# A nanobody against a Lysobacter response regulator

Let's begin with a phenylalanine. It sits in a loop of our target, just after a proline, and it is the only aromatic residue in the site we are looking at. Beside it lies a helix face of greasy and small residues, bordered by glutamates. The target is a response regulator from Lysobacter, possibly just one domain of it, and the binder is a nanobody.

Target sequence: MRLLIVEDELPLAEVMAAGLEASGYHVWHTDNVSHAIALADEHRFDCAVLDVELGQQSGCEVADHLVAIKLPFFFATGAGDGAIPARLAAYSVLAKPFTLAKLVSFIERIATPQ

Starting nanobody: QVQLQESGGGLVQAGGSLRLSCAASGTSEDFILMGWYRQAPGKEREFVATISLAGRTNYADSVKGRFTISRDNAKNTVYLQMNSLKPEDTAVYYCAVPDLETISPSSSYYYWGQGTQVTVSS

Predicted complex (target, then binder):
Amino acid sequence: MRLLIVEDELPLAEVMAAGLEASGYHVWHTDNVSHAIALADEHRFDCAVLDVELGQQSGCEVADHLVAIKLPFFFATGAGDGAIPARLAAYSVLAKPFTLAKLVSFIERIATPQ
Amino acid sequence: QVQLQESGGGLVQAGGSLRLSCAASGTSEDFILMGWYRQAPGKEREFVATISLAGRTNYADSVKGRFTISRDNAKNTVYLQMNSLKPEDTAVYYCAVPDLETISPSSSYYYWGQGTQVTVSS
């Protein structure tokens, strides 16, 4: 299973990537909107995990693109900061802090066809 | 409980080299990510390097090309080879592993060693 992580806090991205690799996933990560969109267009991912706040950028811009190409995703965000706009309110949110087990359970639920 | 024990610090002339070691023990897990941080007097703790269980490495820009992180998975030990040392590398160096039960951007969710002093003289 191929995963895209979009996260600008490098220590957090490294923990997520290392944990998911140890769980048997193939993981790509990036810290910005344009690179995330380029990766999503170039590779076939099964799921993406998006931080809402990417420094001065918004992960919601990545989400809009992923909706258009039908790539499953969910948000990972801090307790209520960086409100998700109404157009994206139906998508799942994993609250920080989280466990590796909970991260994996979100991926398994969201990446699986319905 | 995780325990981390650093060693290998010391006093060295500018341009010299040191090799730091950190042995991890406690849980039976493989320590999927291990890292080095440093704190100079009066400054905040800063990232130096990480290495994953799979061997993926990352470095701070300030140490790229001079420092090399490696690990011995059989011993749960991480190493930092520091070459071409500069006075600005003077700091207490800390070994760190994340707490996988609480994944967060906060350093409060990491296990830390006691630190080992590195002093680089002019």

Every structure here is computed, and every verdict on binding comes from a prediction rather than a measurement. Numbering runs sequentially along each chain, with no antibody scheme. Mutations are always in the nanobody, and each variant is compared with the parent, the best design so far.

At the start, CDR1 rests on the target's helix around V15 and A18, CDR2 reaches its E14 and E21, and CDR3 runs along the loop holding our phenylalanine, F98.

## The helix face and the neighboring loop

We start in CDR1 with L33Y, replacing a leucine that lies against the target's E14, V15 and A18. The mutation is expected to hurt. The variant has no reliable docked structure, so we can only infer that a long, rigid ring fits poorly against this helix.

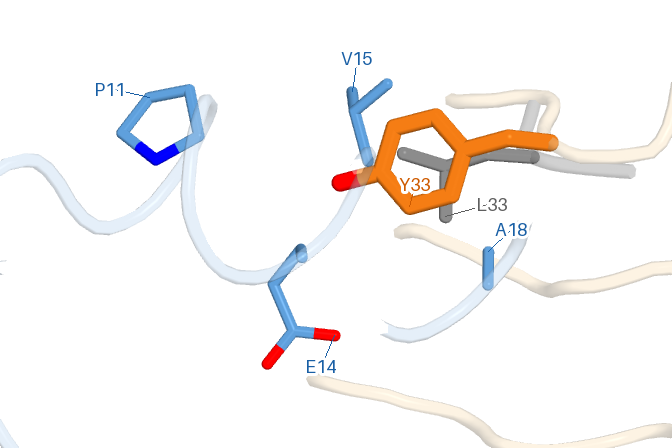
L33Y near target P11, E14, V15 and A18, with the old side chain gray, the new one orange and the target's residues blue. Here and below, any dashes link polar atoms that lie close in one sampled model; the description keeps to bonds found in a majority of the models.

Next comes I103L+Y110F, in CDR3. The isoleucine touches the target's V15, F98 and L100 and makes a backbone hydrogen bond with F98, while the tyrosine grazes P11 and V15. This pair is predicted to be harmful. Its placement is uncertain, and either the altered branching or the missing hydroxyl could be responsible.

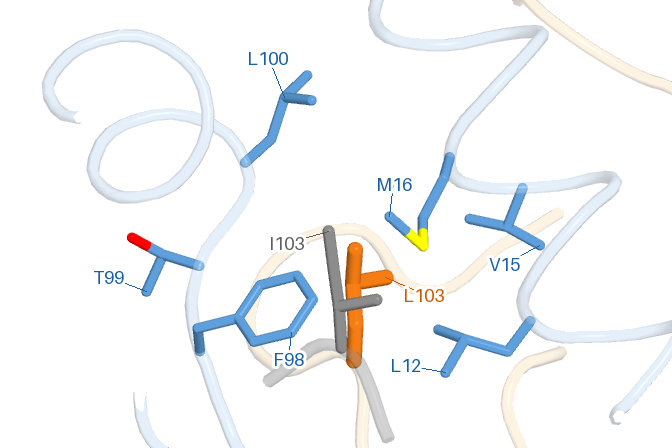
I103L among target V15, F98 and L100.

In R56K+S104V, the CDR2 arginine forms a salt bridge with target E21, and the CDR3 serine rests on target P97. Affinity is expected to drop sharply, and no dependable pose emerges. Lysine keeps the charge but lacks arginine's broad hydrogen-bonding head, and valine adds branching beside the backbone. We cannot separate the two effects.

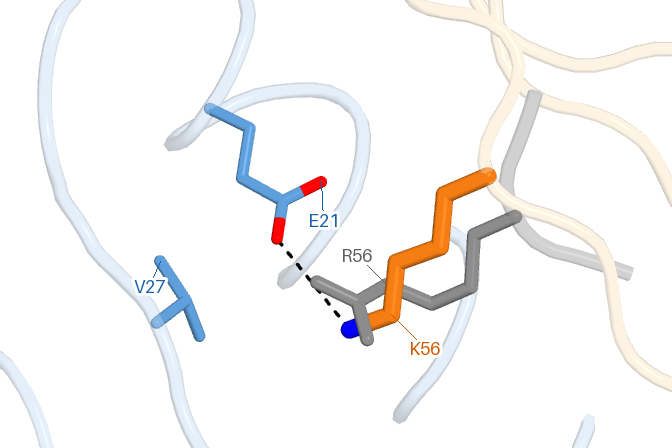
R56K with target E21 and V27.

## CDR3 along the target's loop

Now take T102A+P105S. The threonine sits against target P97, and the proline against target E9 and L12. Together the mutations are predicted to stabilize the complex, so this becomes the parent. A102 only brushes the target's P97 and F98, while S105 makes a hydrogen bond to its E9. A hydroxyl suits that carboxylate, and removing proline may relax the loop, though the credit belongs to the pair.

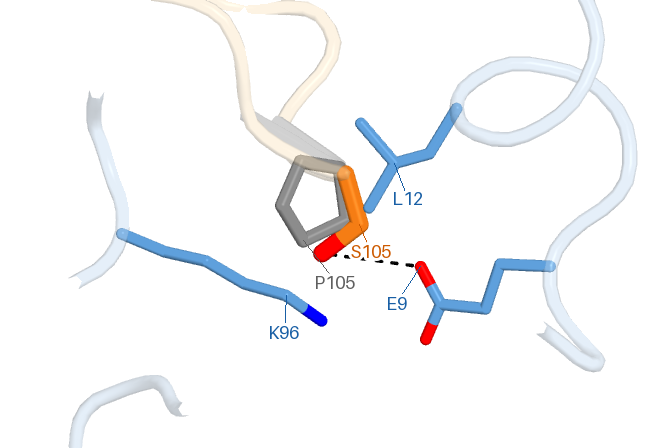
P105S near target E9, L12 and K96.

On this parent we try I103L alone. The isoleucine still touches the target's V15, F98 and L100, with its backbone bonded to F98. The swap is expected to reduce affinity. Yet leucine keeps those same contacts, and nanobody T50 even gains a hydrogen bond to target E14. The contacts don't explain this one.

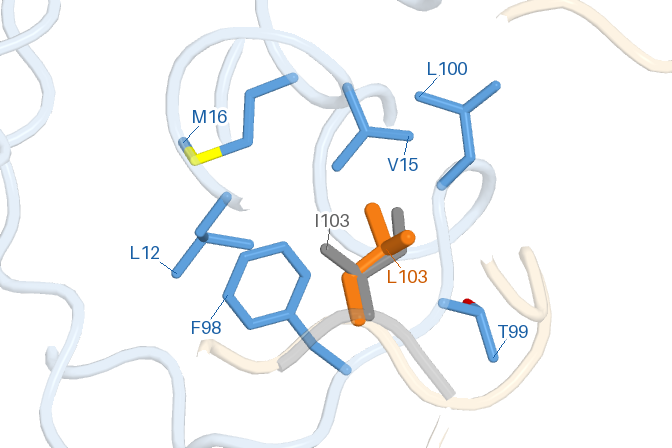
I103L on its own, beside target V15, F98 and L100.

P98G+Y109D changes a proline lying on target V15 and a tyrosine lying on target P97. This variant is expected to help, and we carry it forward. G98 hardly reaches V15, and D109 just skims target P11, but the whole nanobody shifts. Its I32 gains the target's V15 and L100, and its A54 gains A22. Meanwhile its L33 leaves A18, and its N58 loses E14, hydrogen bond included. Perhaps removing two rings lets the binder settle differently on the hydrophobic surface.

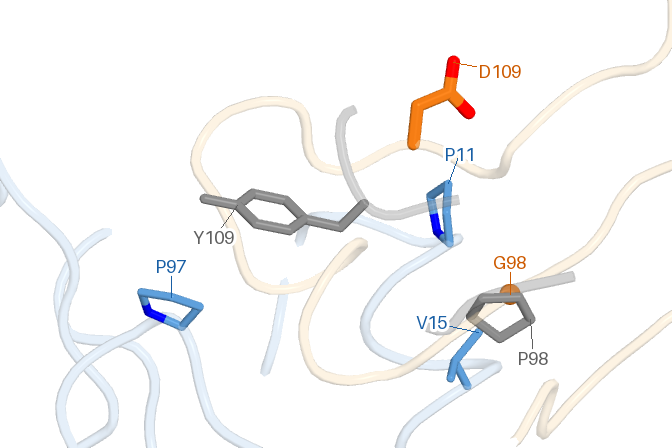
P98G+Y109D with target P11, V15 and P97.

## Around the target's V15 and F98

Back in CDR1, L33G removes a side chain that now touches the target's E14 and V15. This is predicted to be very harmful, and the binder has no convincing placement. Glycine probably leaves a gap over the helix. Taken with the tyrosine result, this suggests that the position wants a medium-sized aliphatic group.

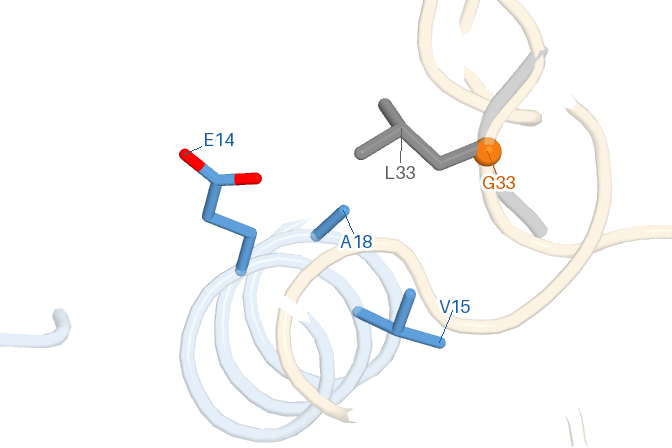
L33G laid onto the parent's pose, with target E14, V15 and A18.

What about S104L? In the current parent, this serine touches target F98 and makes a hydrogen bond to its backbone. The mutation is predicted to destabilize the complex severely. Leucine does reach the target's V15, F98, T99 and L100, but the hydrogen bond is gone and the pose moves. Nanobody Y37 and R56 pick up packing on target L10 and E21, while I32, A54 and L100 lose the target's L100, A22 and M16, respectively. The new leucine seems to win its contacts at its neighbors' expense.

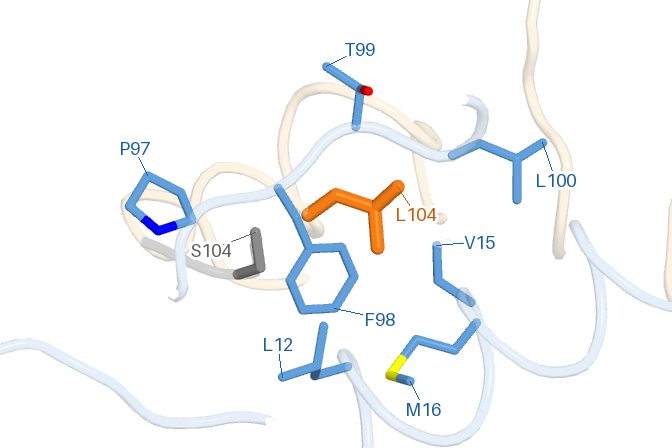
S104L beside target V15, F98, T99 and L100.

E101I+S104V changes that serine again, along with a glutamate that lies on the target's F98 and T99 and bonds to F98 backbone to backbone. The pair is expected to hurt badly. With no trustworthy pose, we can only note that valine cannot supply the serine's hydroxyl, and that two branched side chains might strain the loop.

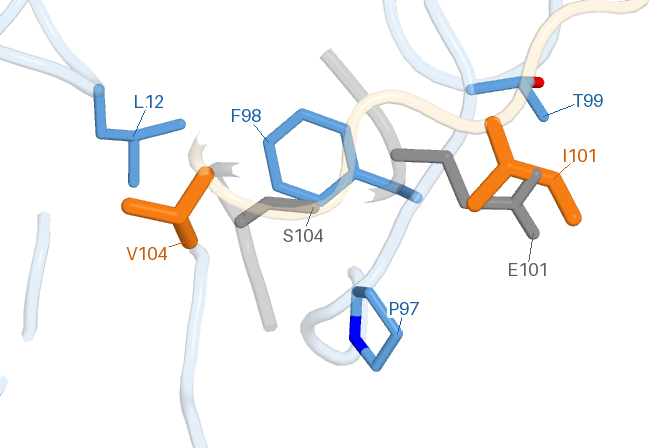
E101I+S104V near target L12, P97, F98 and T99.

With L33P+E101Q, we alter the leucine on the target's E14 and V15 and the glutamate paired with its F98. A large loss of affinity is expected, and the docking is unresolved. Proline constrains the backbone and removes leucine's reach, which makes it a plausible cause, but the glutamine is not tested alone.

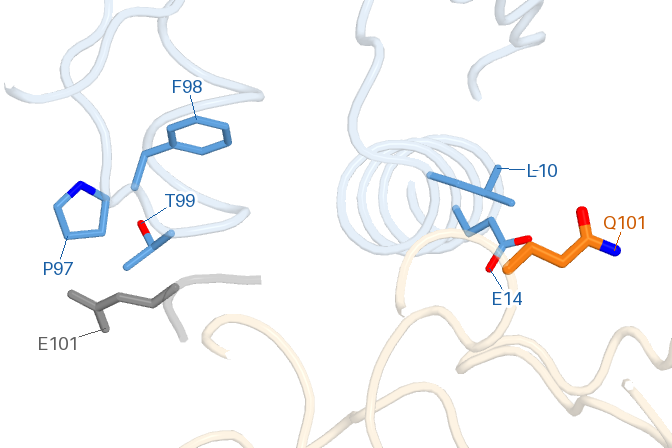
E101Q laid onto the parent's pose, near target P97, F98 and T99.

Then we have I32G+E101K+S108D. I32 spans the target's V15, A18, G19 and L100, E101 lies along its F98 and T99, and S108 touches its E9. The combination is predicted to be strongly destabilizing, with no reliable structure. It strips away a hydrophobic contact, reverses a charge and may put an acid beside an acid. Any of these could contribute.

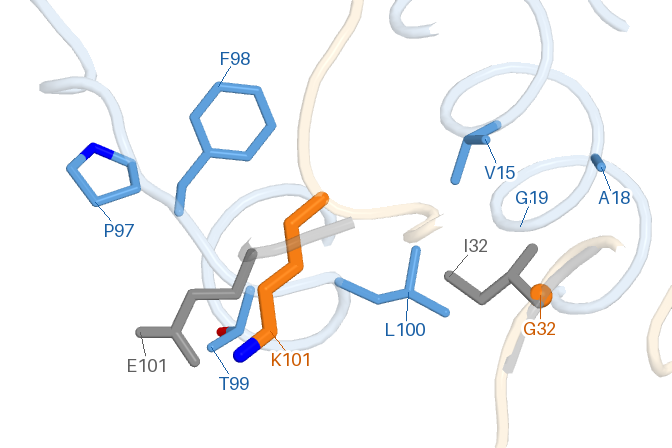
I32G+E101K laid onto the parent's pose, with target V15, A18, G19, F98 and L100.

## Nanobody position 100 and the rest of CDR3

Both chains have an L100. The nanobody's sits between helix and loop, touching the target's V15, M16, F98, T99 and L100, and L100Q changes only this residue. It is expected to hurt a great deal, leaving the binder without a clear position. The likely reason is that a polar amide gives up water on entering this greasy hollow and finds little in return.

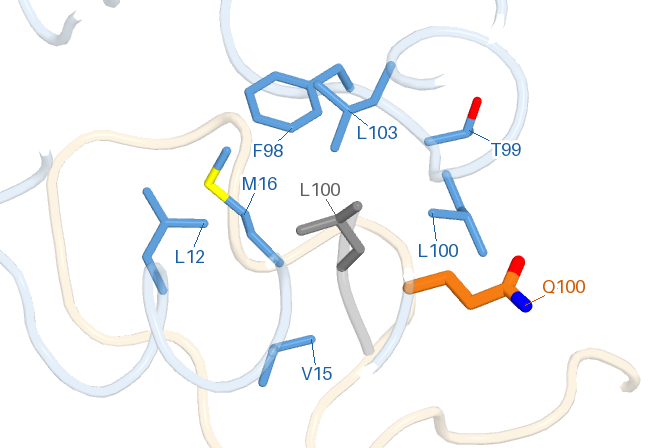
L100Q laid onto the parent's pose, among target V15, M16, F98 and L100.

G98S+E101D+S104N alters the glycine that skims target V15 and both residues hydrogen-bonded to the backbone of target F98. The prediction is a large reduction in affinity, without a dependable pose. Each change looks modest, but a shorter acid, a larger amide and an added hydroxyl may together disturb how CDR3 lies.

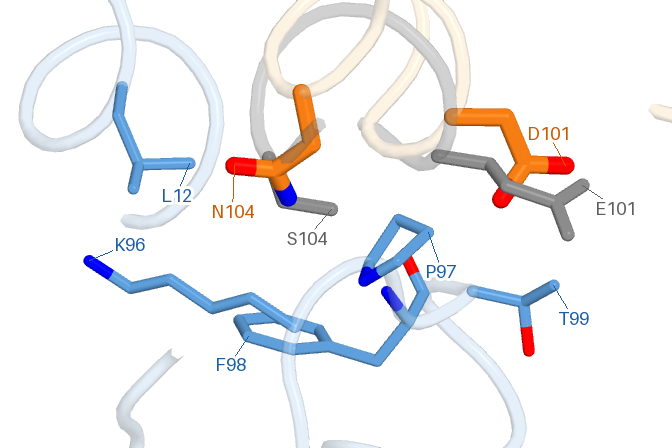
E101D+S104N near target L12, P97, F98 and T99.

In L100W+Y110V, the leucine in the hollow changes along with a tyrosine that now touches the target's P11 and V15 and makes a hydrogen bond to E14. This is predicted to be highly harmful, and no binding mode stands out. Tryptophan may be too large, although the tyrosine's loss complicates that reading.

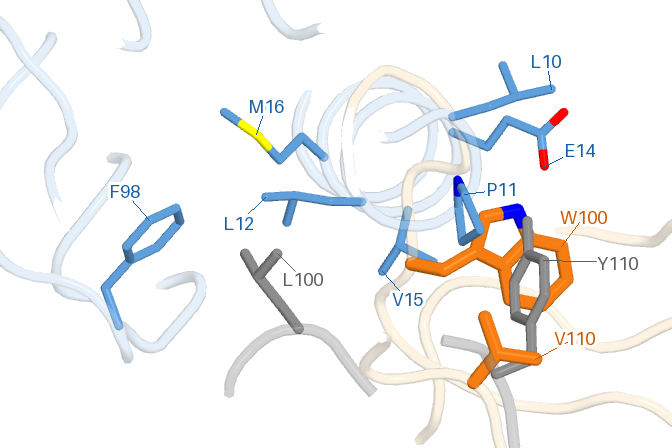
L100W+Y110V laid onto the parent's pose, with target P11, E14, V15, M16 and F98.

L100F+S105E puts a smaller ring in place of the same leucine and replaces a serine that now just grazes target P97. The complex is predicted to be much less stable, and its geometry is uncertain. A flat ring may not match the hollow, or the added charge may be unwelcome on this acidic target.

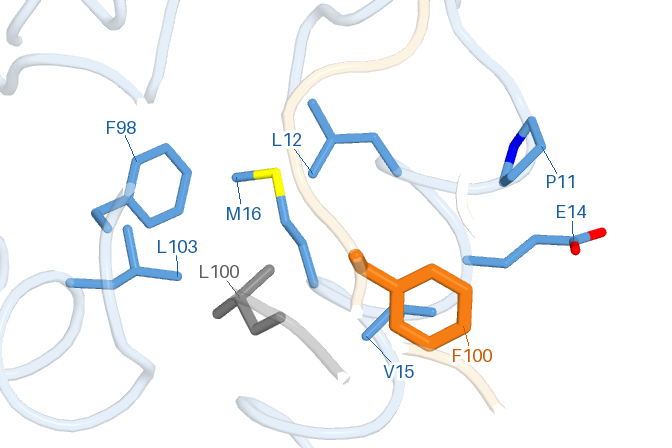
L100F laid onto the parent's pose, near target V15, M16, F98 and L103.

L100V+S108A shortens that leucine and takes the hydroxyl from the serine touching target E9. Here we expect a steep fall in affinity, again with no credible pose. Valine may be too short to fill the space. The serine change could matter too, but the substitutions at position 100 all fit a need for both leucine's greasiness and its shape.

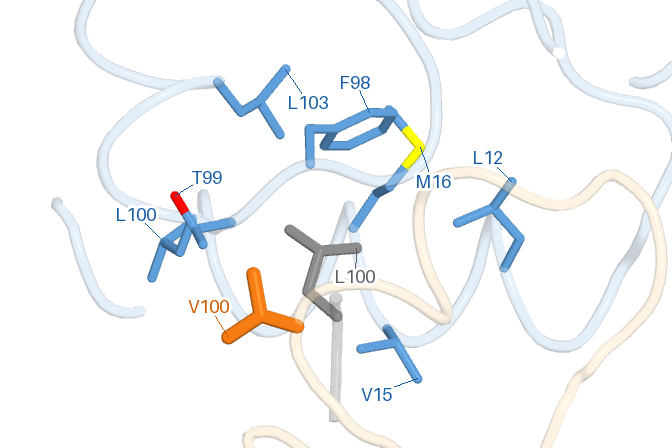
L100V laid onto the parent's pose, among target V15, M16, F98 and L100.

I103L+S104V brings together mutations we have met in other settings. The isoleucine now lies on the target's P11, L12 and V15, and the serine bonds to its F98 backbone. The variant is expected to hurt severely and cannot be placed reliably. Losing the serine's hydrogen bond is a reasonable explanation, possibly compounded by the leucine.

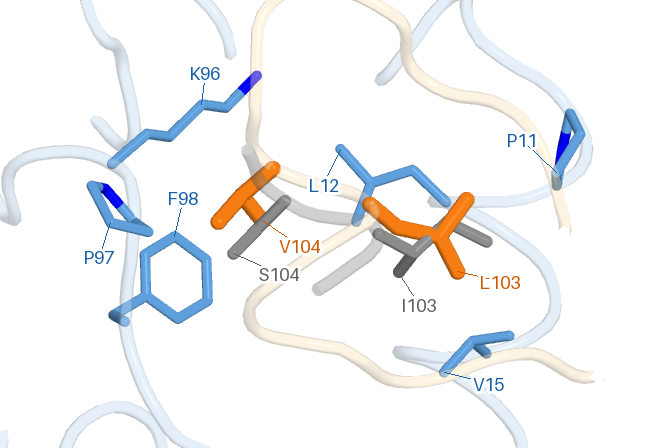
I103L+S104V with target P11, L12, V15 and F98.

## The base of CDR3 and CDR2

D99T replaces an aspartate that has only a glancing contact with target V15. It is predicted to be helpful and gives us a new parent. Threonine is just as distant from V15, and the changes appear elsewhere. Nanobody L53 gains target A22, nanobody L100 reaches target L103, and E101 gains target P97. Y110 lets go of the target's P11, V15 and E14. The effect is probably indirect, with removal of a charge letting the loop settle against the hydrophobic patch.

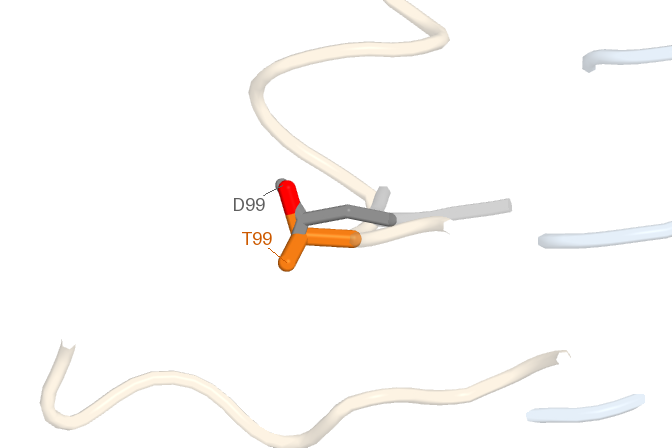
D99T, with no target residue close enough to be drawn.

In S52T+G98A+S108G, the CDR2 serine grazes target A18, while G98 and S108 now have no consistent target contact. This set is expected to enhance affinity, and we keep it. T52 rests on A18 and A98 on target V15. G108 stays clear of the target, and S105 loses target P97. The added methyl groups plausibly fill small gaps over the helix, though no mutation here is isolated.

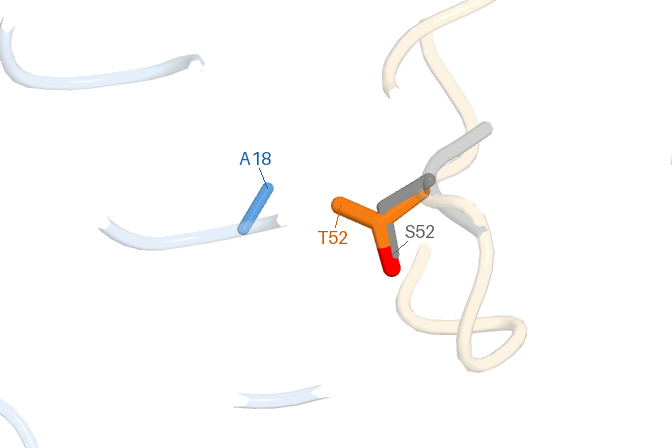
S52T beside target A18.

## What this target wants

That last variant is the best overall. It carries S52T+P98A+D99T+T102A+P105S+S108G+Y109D relative to the start, and is predicted to bind far better, with a confidently modelled interface.

Final nanobody: QVQLQESGGGLVQAGGSLRLSCAASGTSEDFILMGWYRQAPGKEREFVATITLAGRTNYADSVKGRFTISRDNAKNTVYLQMNSLKPEDTAVYYCAVATLEAISSSSGDYYWGQGTQVTVSS

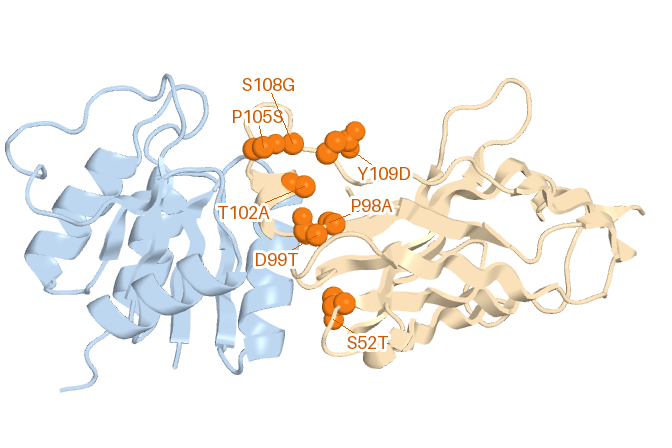
The final complex, with the target pale blue, the binder pale orange and the side chains that differ from the start as orange spheres.

The predictions favor a leucine at nanobody position 100, filling the hollow lined by the target's V15, M16, F98, T99, L100 and L103. Around it they favor aliphatic side chains, with I32 and L33 on the helix and I103 against the target's P11, L12 and V15. Small residues at nanobody positions 52, 54 and 98 fit over the target's A18, A22 and V15, and L53 also covers A22.

Target F98 offers both a surface to pack against and a backbone to bond with. The favored designs meet that backbone with the main chain of E101 and with a small, polar S104. They also keep R56 opposite target E21, although neither R56 nor E101 is ever changed alone.

The predictions argue against a polar side chain at position 100 and, less cleanly, against aromatic or shorter ones. They also disfavor tyrosine or glycine at 33, leucine at 103 and bulk at 104, and they prefer threonine to aspartate at 99. The favored way to improve this binder is to preserve those core contacts and adjust the residues around them.